# Design review: a minibinder for a PilZ domain

The binder covers a surface of strands and adjoining loops on a PilZ domain-containing protein from Planctomycetota. Exposed aromatic and aliphatic side chains lie here between a cluster of aspartates and several arginines.

Target sequence: MSEERRVSPRFGTNFPVTLYVDGNTFPANSINLSERGVCCETTEYFPSFTPVKITLDLPVKNETVEGFGIIVRVRNGMSAGAKGKTYLTSIHFDDIDSDERQKIATYLSVAGNINVG

Starting design, a helical minibinder of 92 residues: MDEELKKKLEKALEKGDAIGVLGYLMNYLEKKGPDEELRKFIERNFEVIKKVLQENGFTEVKTPEDLIKWMKENRDKISDEFLEKLGFDPLN

A model of the two together, with the target as the first chain:
Amino acid sequence: MSEERRVSPRFGTNFPVTLYVDGNTFPANSINLSERGVCCETTEYFPSFTPVKITLDLPVKNETVEGFGIIVRVRNGMSAGAKGKTYLTSIHFDDIDSDERQKIATYLSVAGNINVG
Amino acid sequence: MDEELKKKLEKALEKGDAIGVLGYLMNYLEKKGPDEELRKFIERNFEVIKKVLQENGFTEVKTPEDLIKWMKENRDKISDEFLEKLGFDPLN
């Protein structure tokens, strides 16, 4: 029986993400997004379970989503070019207001319905 | 226990956020180790912690000491399978 991955909530993305850790800011780019979390490519290593504040600069009407999360997985990044060593940093959203969560849900709905004809 | 971390833990418990609860406990363990303050926090809140974990499919922990032992054994290597069991769908 063939099993297709129809439940993939992952949307391939590439929008700016800002991580705030210990009073410092670290720019990153998203790799994918869901309502429960974001995976981004970072140049800084953050151990699993590091608390973060995050900002997502969604590419829809310049909306910005702010919230809190916690890093749940870090894997080696695929980029080896000018950035040097990078990491795939997966963040679980821990505390996002309903209004902010709605921005994510709307973006995911629009991105899934984009038909460039 | 850091007051900000304690507040985040309490909020995660109120929300039933198993990943948040484990995440903040692991963060404490990483920074401070298994000290008396961590033990007392876990003991005081254990029934709520256990309920949150069980409601999310994590049933291996029966006592506060079980939880501390599990956290020590798993702090560096949490599998995708375990995260999925807690309701986290790993992004890749």
């Amino acid at each position: 029986m063939s099993e297709e991955r129809r439940v993939s909530p992952r949307f391939g993305t590439n929008f700016p993400v800002t991580l705030y850790v210990d009073g410092n800011t670290f720019p990153a780019n998203s790799i994918n997004l869901s309502e429960r979390g974001v995976c981004c490519e970072t140049t800084e290593y953050f151990p699993s379970f590091t608390p973060v504040k995050i900002t997502l600069d969604l590419p829809v009407k310049n909306e910005t989503v702010e919230g809190f999360g916690i890093i749940v997985r870090v894997r080696n990044g695929m980029s080896a070019g000018a950035k040097g060593k990078t990491y795939l940093t997966s963040i679980h959203f821990d505390d996002i207001d309903s209004d902010e969560r709605q921005k994510i849900a709307t973006y995911l709905s629009v991105a899934g319905n984009i038909n460039v004809g | 226990m850091d007051e900000e971390l304690k507040k985040k833990l309490e909020k995660a418990l109120e929300k039933g956020d198993a990943i948040g609860v484990l995440g903040y406990l692991m963060n404490y363990l990483e920074k401070k180790g298994p000290d008396e303050e961590l033990r007392k926090f876990i003991e005081r809140n254990f029934e709520v912690i256990k309920k949150v974990l069980q409601e999310n499919g994590f049933t291996e922990v029966k006592t506060p000491e079980d939880l501390i032992k599990w956290m020590k054994e798993n702090r560096d290597k949490i599998s995708d399978e375990f995260l999925e069991k807690l309701g986290f769908d790993p992004l890749n």

Nothing here is measured; every structure and every effect on binding is a computed prediction. Each variant is built on the working design, the best so far, and compared with it.

## K8→R, I19→L and N92→Q

My read on K8→R, I19→L and N92→Q is a predicted gain in affinity. On helix 1, K8 only brushes target F68, whereas R8 rests against it and forms a salt bridge with target D94. On helix 2, L19 keeps the contact with target H92 and adds target V72. The terminal residue, loosely engaged before, now hydrogen-bonds through its backbone to target R73. Any of these could contribute, and all three mutations enter the working design.

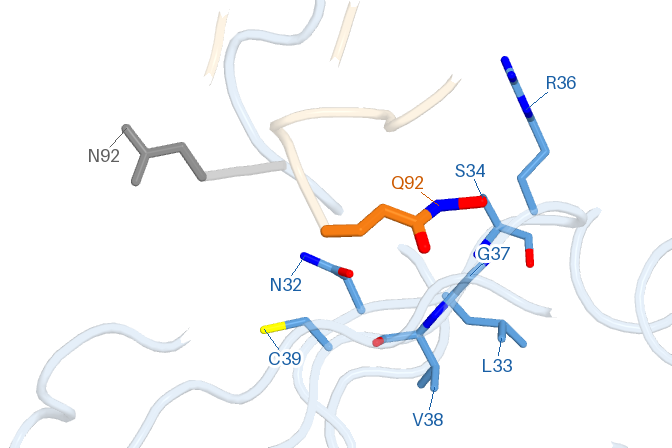
N92→Q near target N32, S34, G37 and V38, with the old binder overlaid on the new pose (old side chain gray, new orange, target blue). These views use one predicted model apiece and draw its polar contacts as dashes; a bond that most other predictions lack is treated as absent in the text.

## N27→M and F88→I

If N27→M and F88→I are engineered in, the target is expected to find a far looser partner. Helix 2's N27 normally hydrogen-bonds to the backbone of target F49, and F88, in the tail, covers target V72, R73 and S90. The variant cannot be placed reliably, so no new contacts explain the loss. Neither mutation is kept.

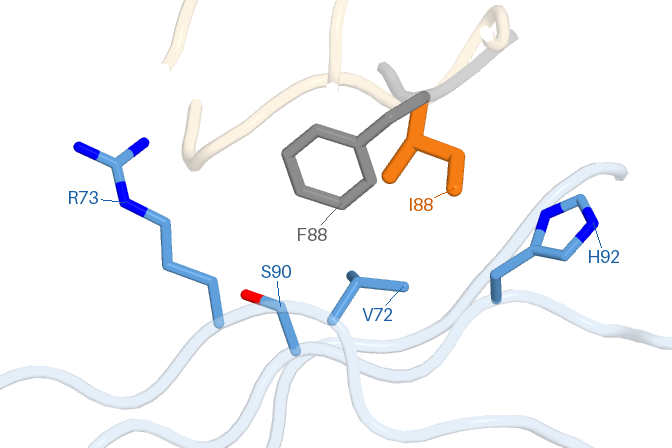
F88→I with target V72, R73, S90 and H92.

## D17→S and E84→R

D17→S with E84→R makes predicted binding weaker. Loop residue D17 hydrogen-bonds to target H92, a link the shorter serine misses. Reversing the charge at position 84, on helix 5, removes a salt bridge to target R5. Either loss could matter, and the working design stands.

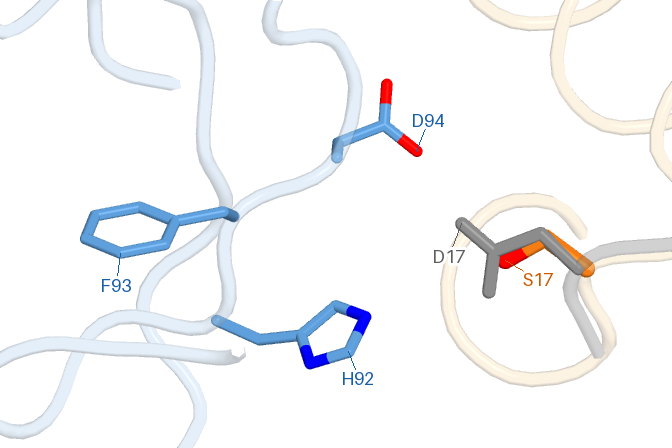
D17→S with target H92, F93 and D94.

## R8→L and N27→D

Flag on R8→L and N27→D: a predicted affinity loss. L8 still lies against target F68 but cannot pair with target D94. D27 stays on target P51 but loses the bond to target F49, probably because aspartate has no side-chain donor. Both are dropped.

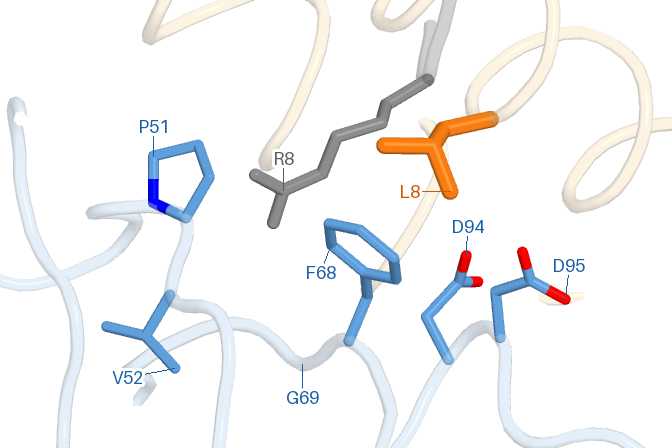
R8→L with target F68, D94 and D95.

## L19→E, E84→L and Q92→K

I read L19→E, E84→L and Q92→K as a large predicted loss. The binder shifts, and E19 trades contact with target V72 for a salt bridge to target R36. L84 gives up the pairing with target R5, and K92 loses the bond to target R73. The new bridge apparently cannot compensate, and none is kept.

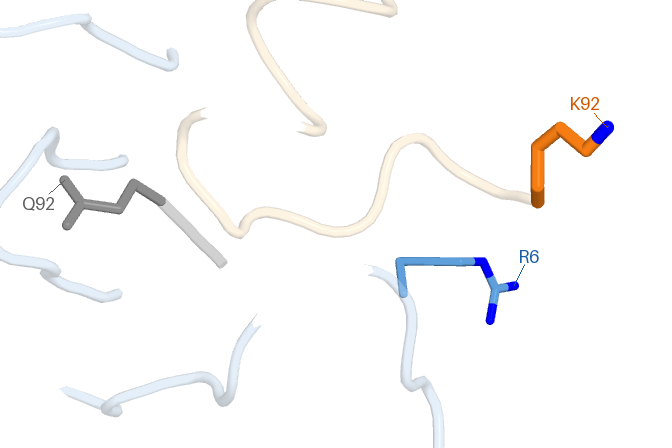
Q92→K with target R6, the old binder overlaid on the new pose.

## L19→I and G87→Y

With L19→I and G87→Y built in, the target is predicted to hold the binder about as tightly. I19 keeps target H92 but loses target V72. In the tail, Y87 leans on target R10, replacing glycine's backbone bond to target R36. The binder moves and gains contacts with target F49, which may offset the losses. The working design is unchanged.

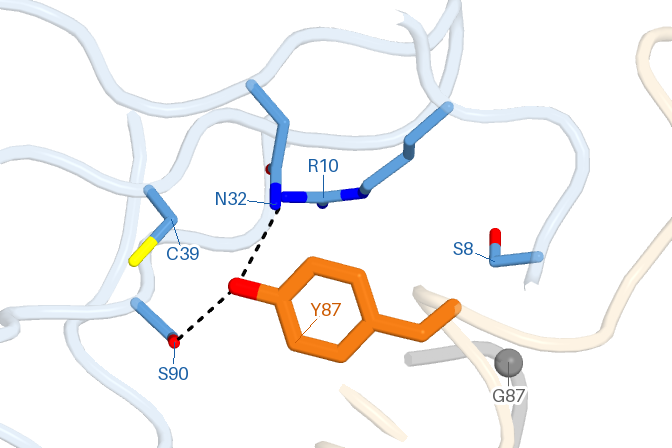
G87→Y with target S8, R10 and N32, the old binder overlaid on the new pose.

## Y24→E and Q92→Y

Y24→E with Q92→Y makes modelled binding much weaker. On helix 2, Y24 lies over target P51 and I70 and hydrogen-bonds to target D94. Glutamate puts a negative charge beside that aspartate, a likely repulsion. Y92 loses the bond to target R73, and binder N27 loses its bond to target F49. The variant is set aside.

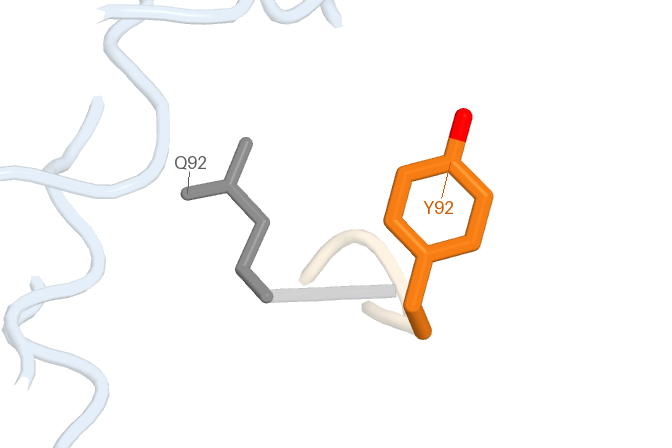
Q92→Y, the old binder overlaid on the new pose, with no target residue near enough to draw.

## R8→H and F88→Q

Flag on R8→H and F88→Q: a large computed affinity loss. H8 retains target F68 but offers target D94 a hydrogen bond in place of a salt bridge. Q88 leaves the patch around target V72, and the binder shifts, suggesting that the phenyl ring helps seat the tail. Neither carries forward.

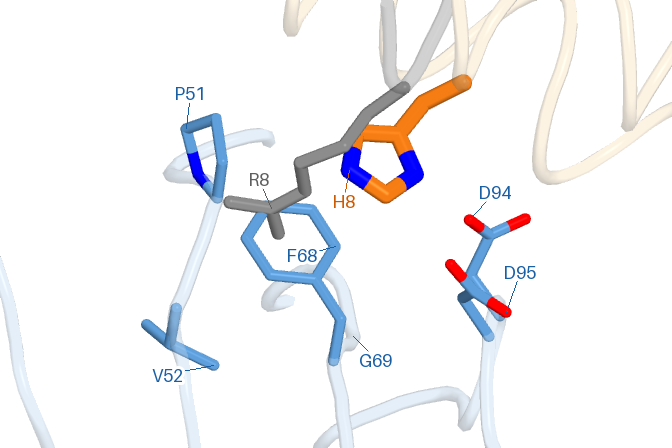
R8→H with target F68, D94 and D95.

## R8→I and L91→F

My read on R8→I and L91→F is lower predicted affinity. I8 loses hold of target F68 and D94. In the tail, F91 keeps its backbone bond to target N32 while its packing moves from target R6 to target R10 and N32. Position 8 looks the likelier cause, but both are dropped.

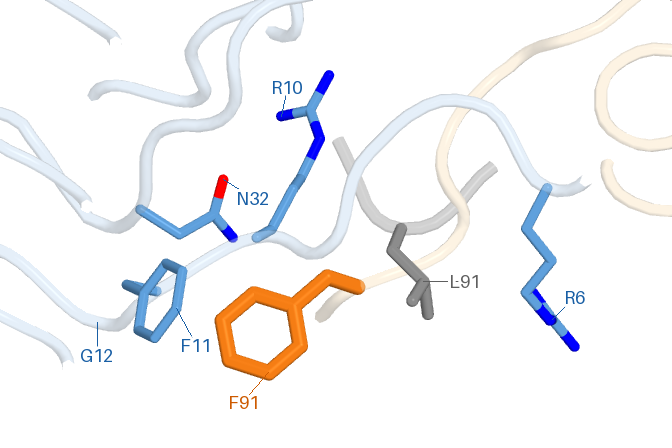
L91→F with target R6, R10 and N32.

## L5→V, K15→R and P90→I

If L5→V, K15→R and P90→I go in, the target is expected to find an essentially unchanged partner. On helix 1, position 5 remains marginal, while R15 turns a glancing contact with target D95 into a salt bridge and bonds to the backbone of target D94. Tail residue I90 reaches target L33, S34 and G37 through C39, where proline only grazed target R73. Why these additions bring no gain is unclear, and none is adopted.

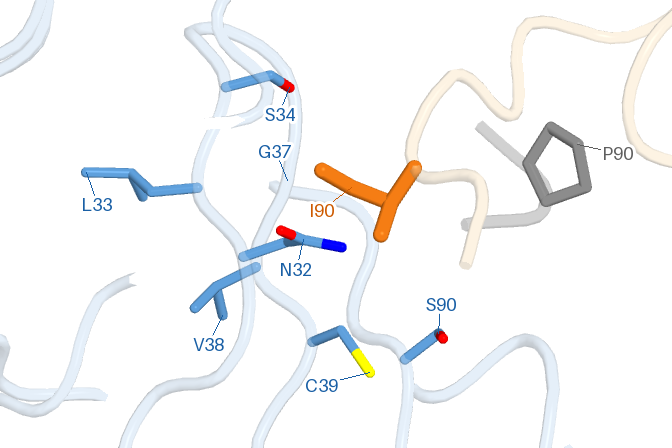
P90→I with target L33, S34, G37, V38 and C39, the old binder overlaid on the new pose.

## L19→R and Q92→L

L19→R with Q92→L makes predicted binding far weaker. A charge replaces the leucine on target V72 and H92, and the terminal residue that bonds to target R73 becomes nonpolar. No trustworthy arrangement emerges, so the cause remains uncertain. The working design stands.

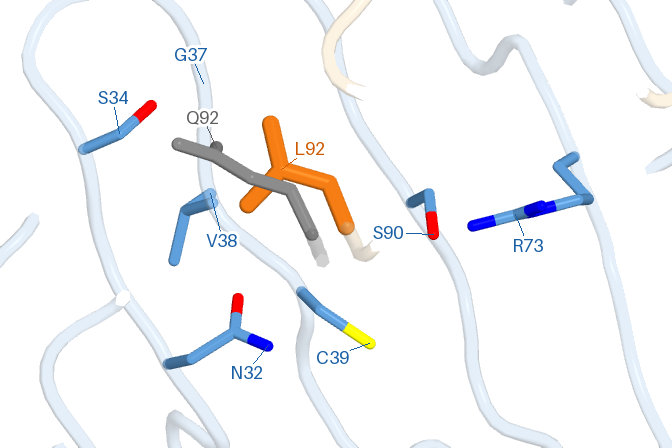
Q92→L with target G37, V38, C39 and R73.

## L22→F and Y24→R

Flag on L22→F and Y24→R: a predicted affinity gain. On helix 2, L22 has no consistent partner, but the larger F22 reaches target F49, and binder N27 and L83 also close against that ring. R24 keeps target I70 and replaces tyrosine's hydrogen bond to target D94 with a salt bridge. Better burial and matched charges are both plausible causes, and the pair joins the working design.

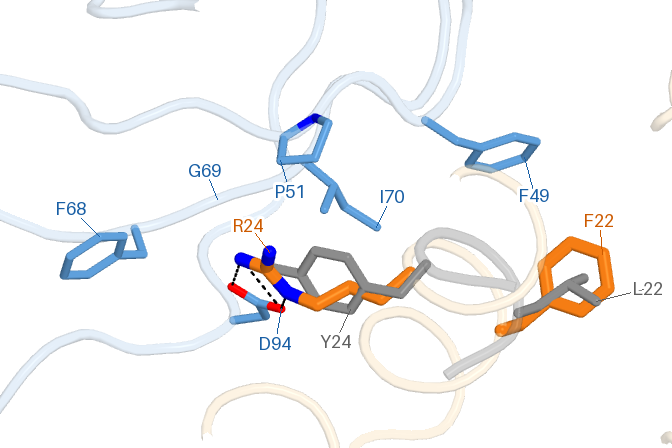
Y24→R and L22→F with target F49, P51, I70 and D94.

## L19→R, N27→W and L83→I

I read L19→R, N27→W and L83→I as a steep predicted loss. R19 leaves target V72 and approaches the like-charged target R36. W27 spreads over target F49, T50 and P51 without asparagine's hydrogen bond. On helix 5, I83 moves from target F49 to target V72 and R73 as the binder shifts. Repulsion and bulk may both contribute, and all three are dropped.

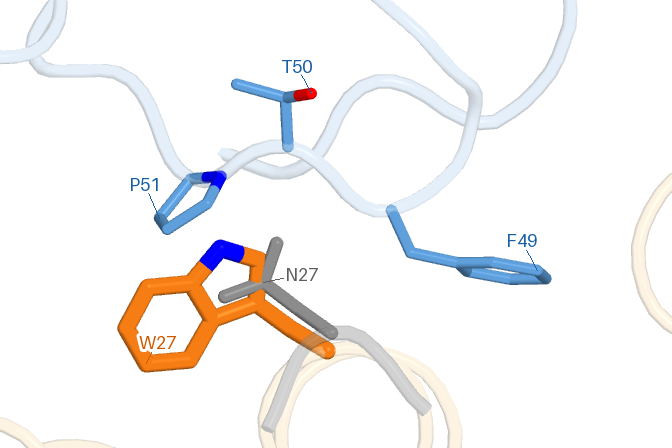
N27→W with target F49, T50 and P51.

## R8→Y and L91→R

Given R8→Y and L91→R, the target is predicted to find a looser partner. Y8 preserves packing with target F68 but forfeits the salt bridge, which R8 now makes with target D95. R91 exchanges leucine's contact with target C39 for a hydrogen bond to target S8, and binder D80 loses its bridge to target R75. The lost charge pairs may explain the result. Neither mutation is kept.

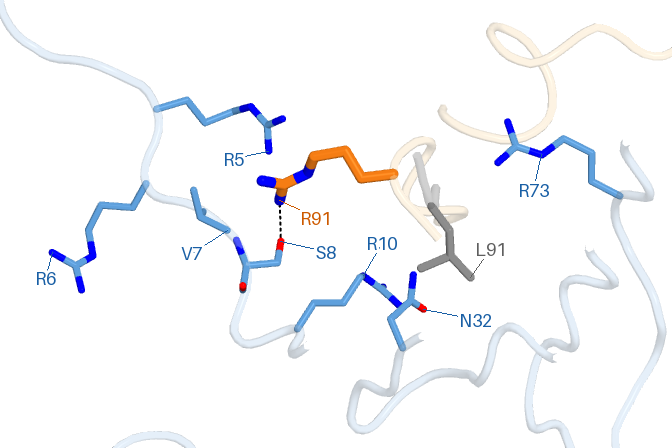
L91→R with target R6, S8 and R10.

## R8→E and G20→E

R8→E with G20→E makes computed binding much weaker. E8 turns a salt bridge with target D95 into a meeting of like charges. On helix 2, E20 presses a carboxylate against target D94, where glycine makes little contact. Repulsion is the likely explanation, and the working design stands.

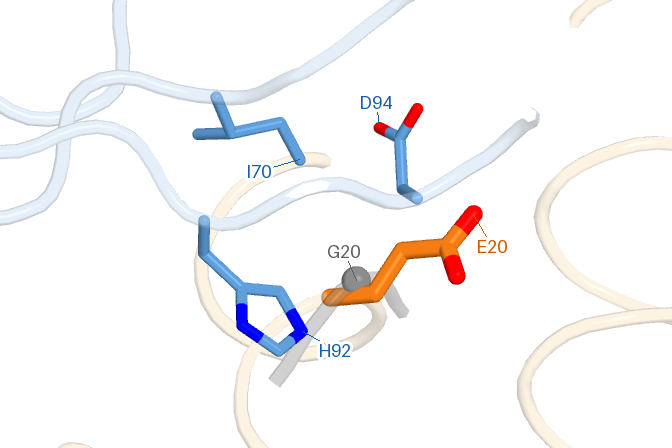
G20→E with target I70, H92 and D94.

## F22→W and N27→L

Flag on F22→W and N27→L: a large predicted affinity loss. W22 still meets target F49, but binder L83 no longer does, perhaps crowded out by the bigger ring. L27 keeps target P51 but loses both packing and hydrogen bonding with target F49. Both are set aside.

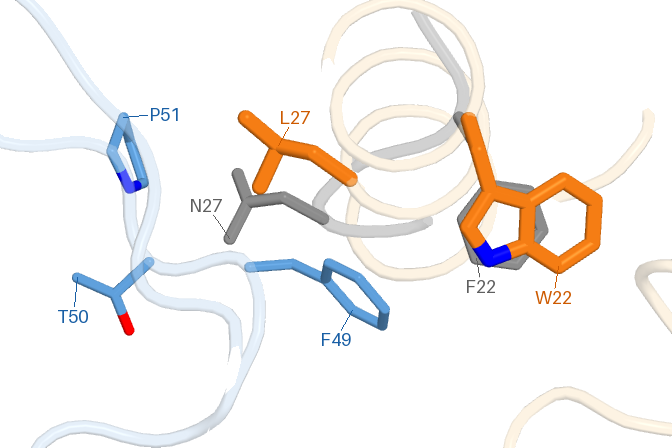
N27→L and F22→W with target F49, T50 and P51.

## K11→R and E30→D

My read on K11→R and E30→D is higher predicted affinity. On helix 1, R11 touches and pairs with target D95 just as lysine does. On helix 2, D30 grazes target S48, whereas E30 has no regular partner. These contacts explain little, though packing appears elsewhere: binder D17, R75 and Q92 meet target D94, F49 and G37, respectively. Both mutations carry forward.

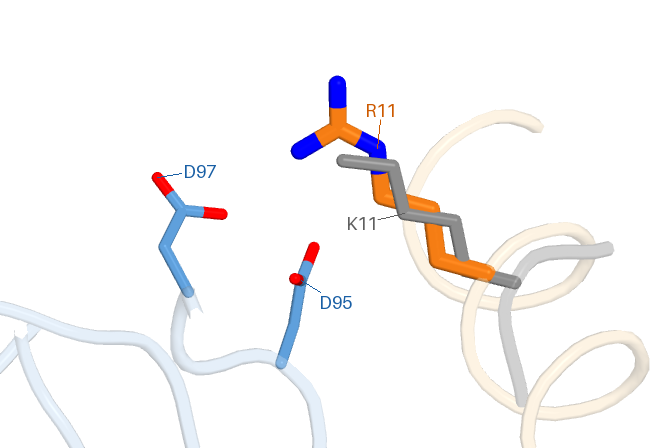
K11→R with target D95 and D97.

## K15→R, L83→P and L91→A

If K15→R, L83→P and L91→A are introduced, the target is expected to find a much looser partner. R15 preserves lysine's links to target D95 and I96. P83 leaves target F49 for target V72, and the small A91 loses leucine's current contact with target R10. Proline may distort helix 5, which would fit the binder's shift and the broken bridge from binder D80 to target R73. None is kept.

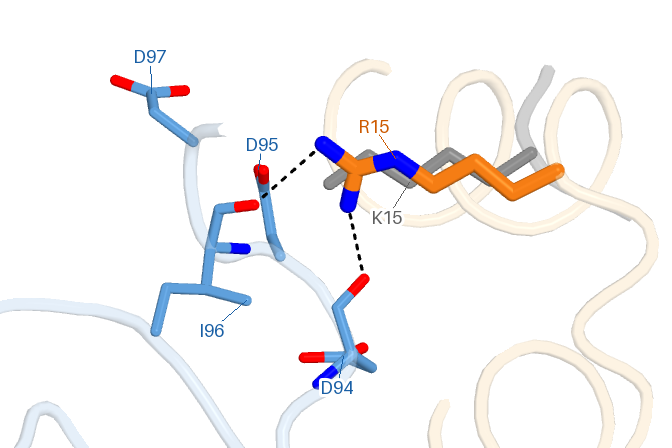
K15→R with target D94, D95, I96 and D97.

## R75→V and G87→R

R75→V with G87→R makes predicted binding far weaker. Binder R75, in a loop, lies against target F49 and bonds to the backbone of target S48, while the G87 backbone bonds to target R36. Neither replacement holds a lasting contact, so either could be responsible. Both are dropped.

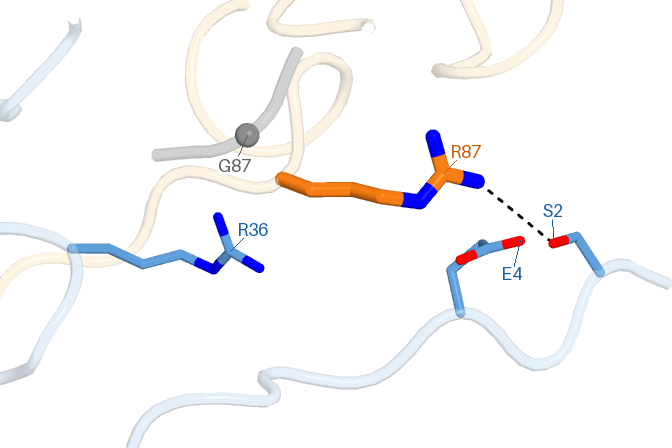
G87→R with target S2, E4 and R36.

## The design with K8→R, K11→R, I19→L, L22→F, Y24→R, E30→D and N92→Q

This is the best design overall. It is predicted to bind far better than the starting design, and its interface is modelled with confidence.

Final sequence: MDEELKKRLERALEKGDALGVFGRLMNYLDKKGPDEELRKFIERNFEVIKKVLQENGFTEVKTPEDLIKWMKENRDKISDEFLEKLGFDPLQ

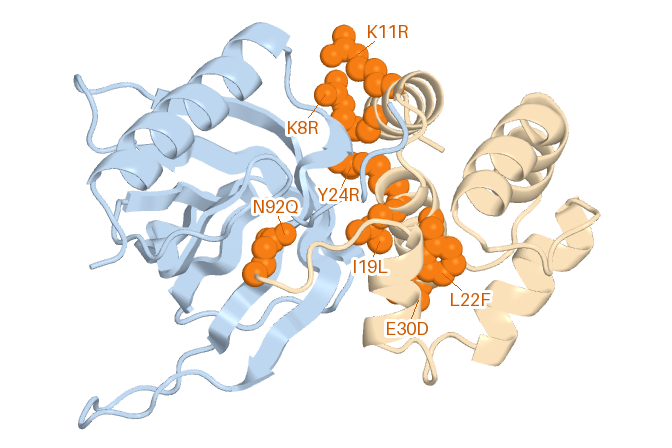
The final complex, with the target pale blue, the binder pale orange and side chains that differ from the start as orange spheres.

## What the predictions favor on this target

Mutations always come in groups here, so preferences at single positions are inferences.

At target D94 and D95, the predictions favor long, positive side chains: binder R8, R11, K15 and R24. R8 and R24 also lie against target F68 and I70, respectively, combining charge with packing. Nearby, binder D17 suits target H92.

Around target F49, they favor an enclosure of binder F22, M26, I78 and L83, with binder N27 and R75 hydrogen-bonding to the target backbone. Every variant that replaces N27 fares worse.

At target V72, they favor hydrophobic cover from binder L19 and F88. Binder D80 pairs with target R73 and R75, while binder G87, D89 and Q92 tie down the tail with hydrogen bonds.

The predictions argue against acids at binder positions 8, 20 and 24, either charge at 19, proline at 83 and losing the ring at 88. Added contacts alone do not ensure a predicted gain, particularly when they displace existing hydrogen bonds or salt bridges.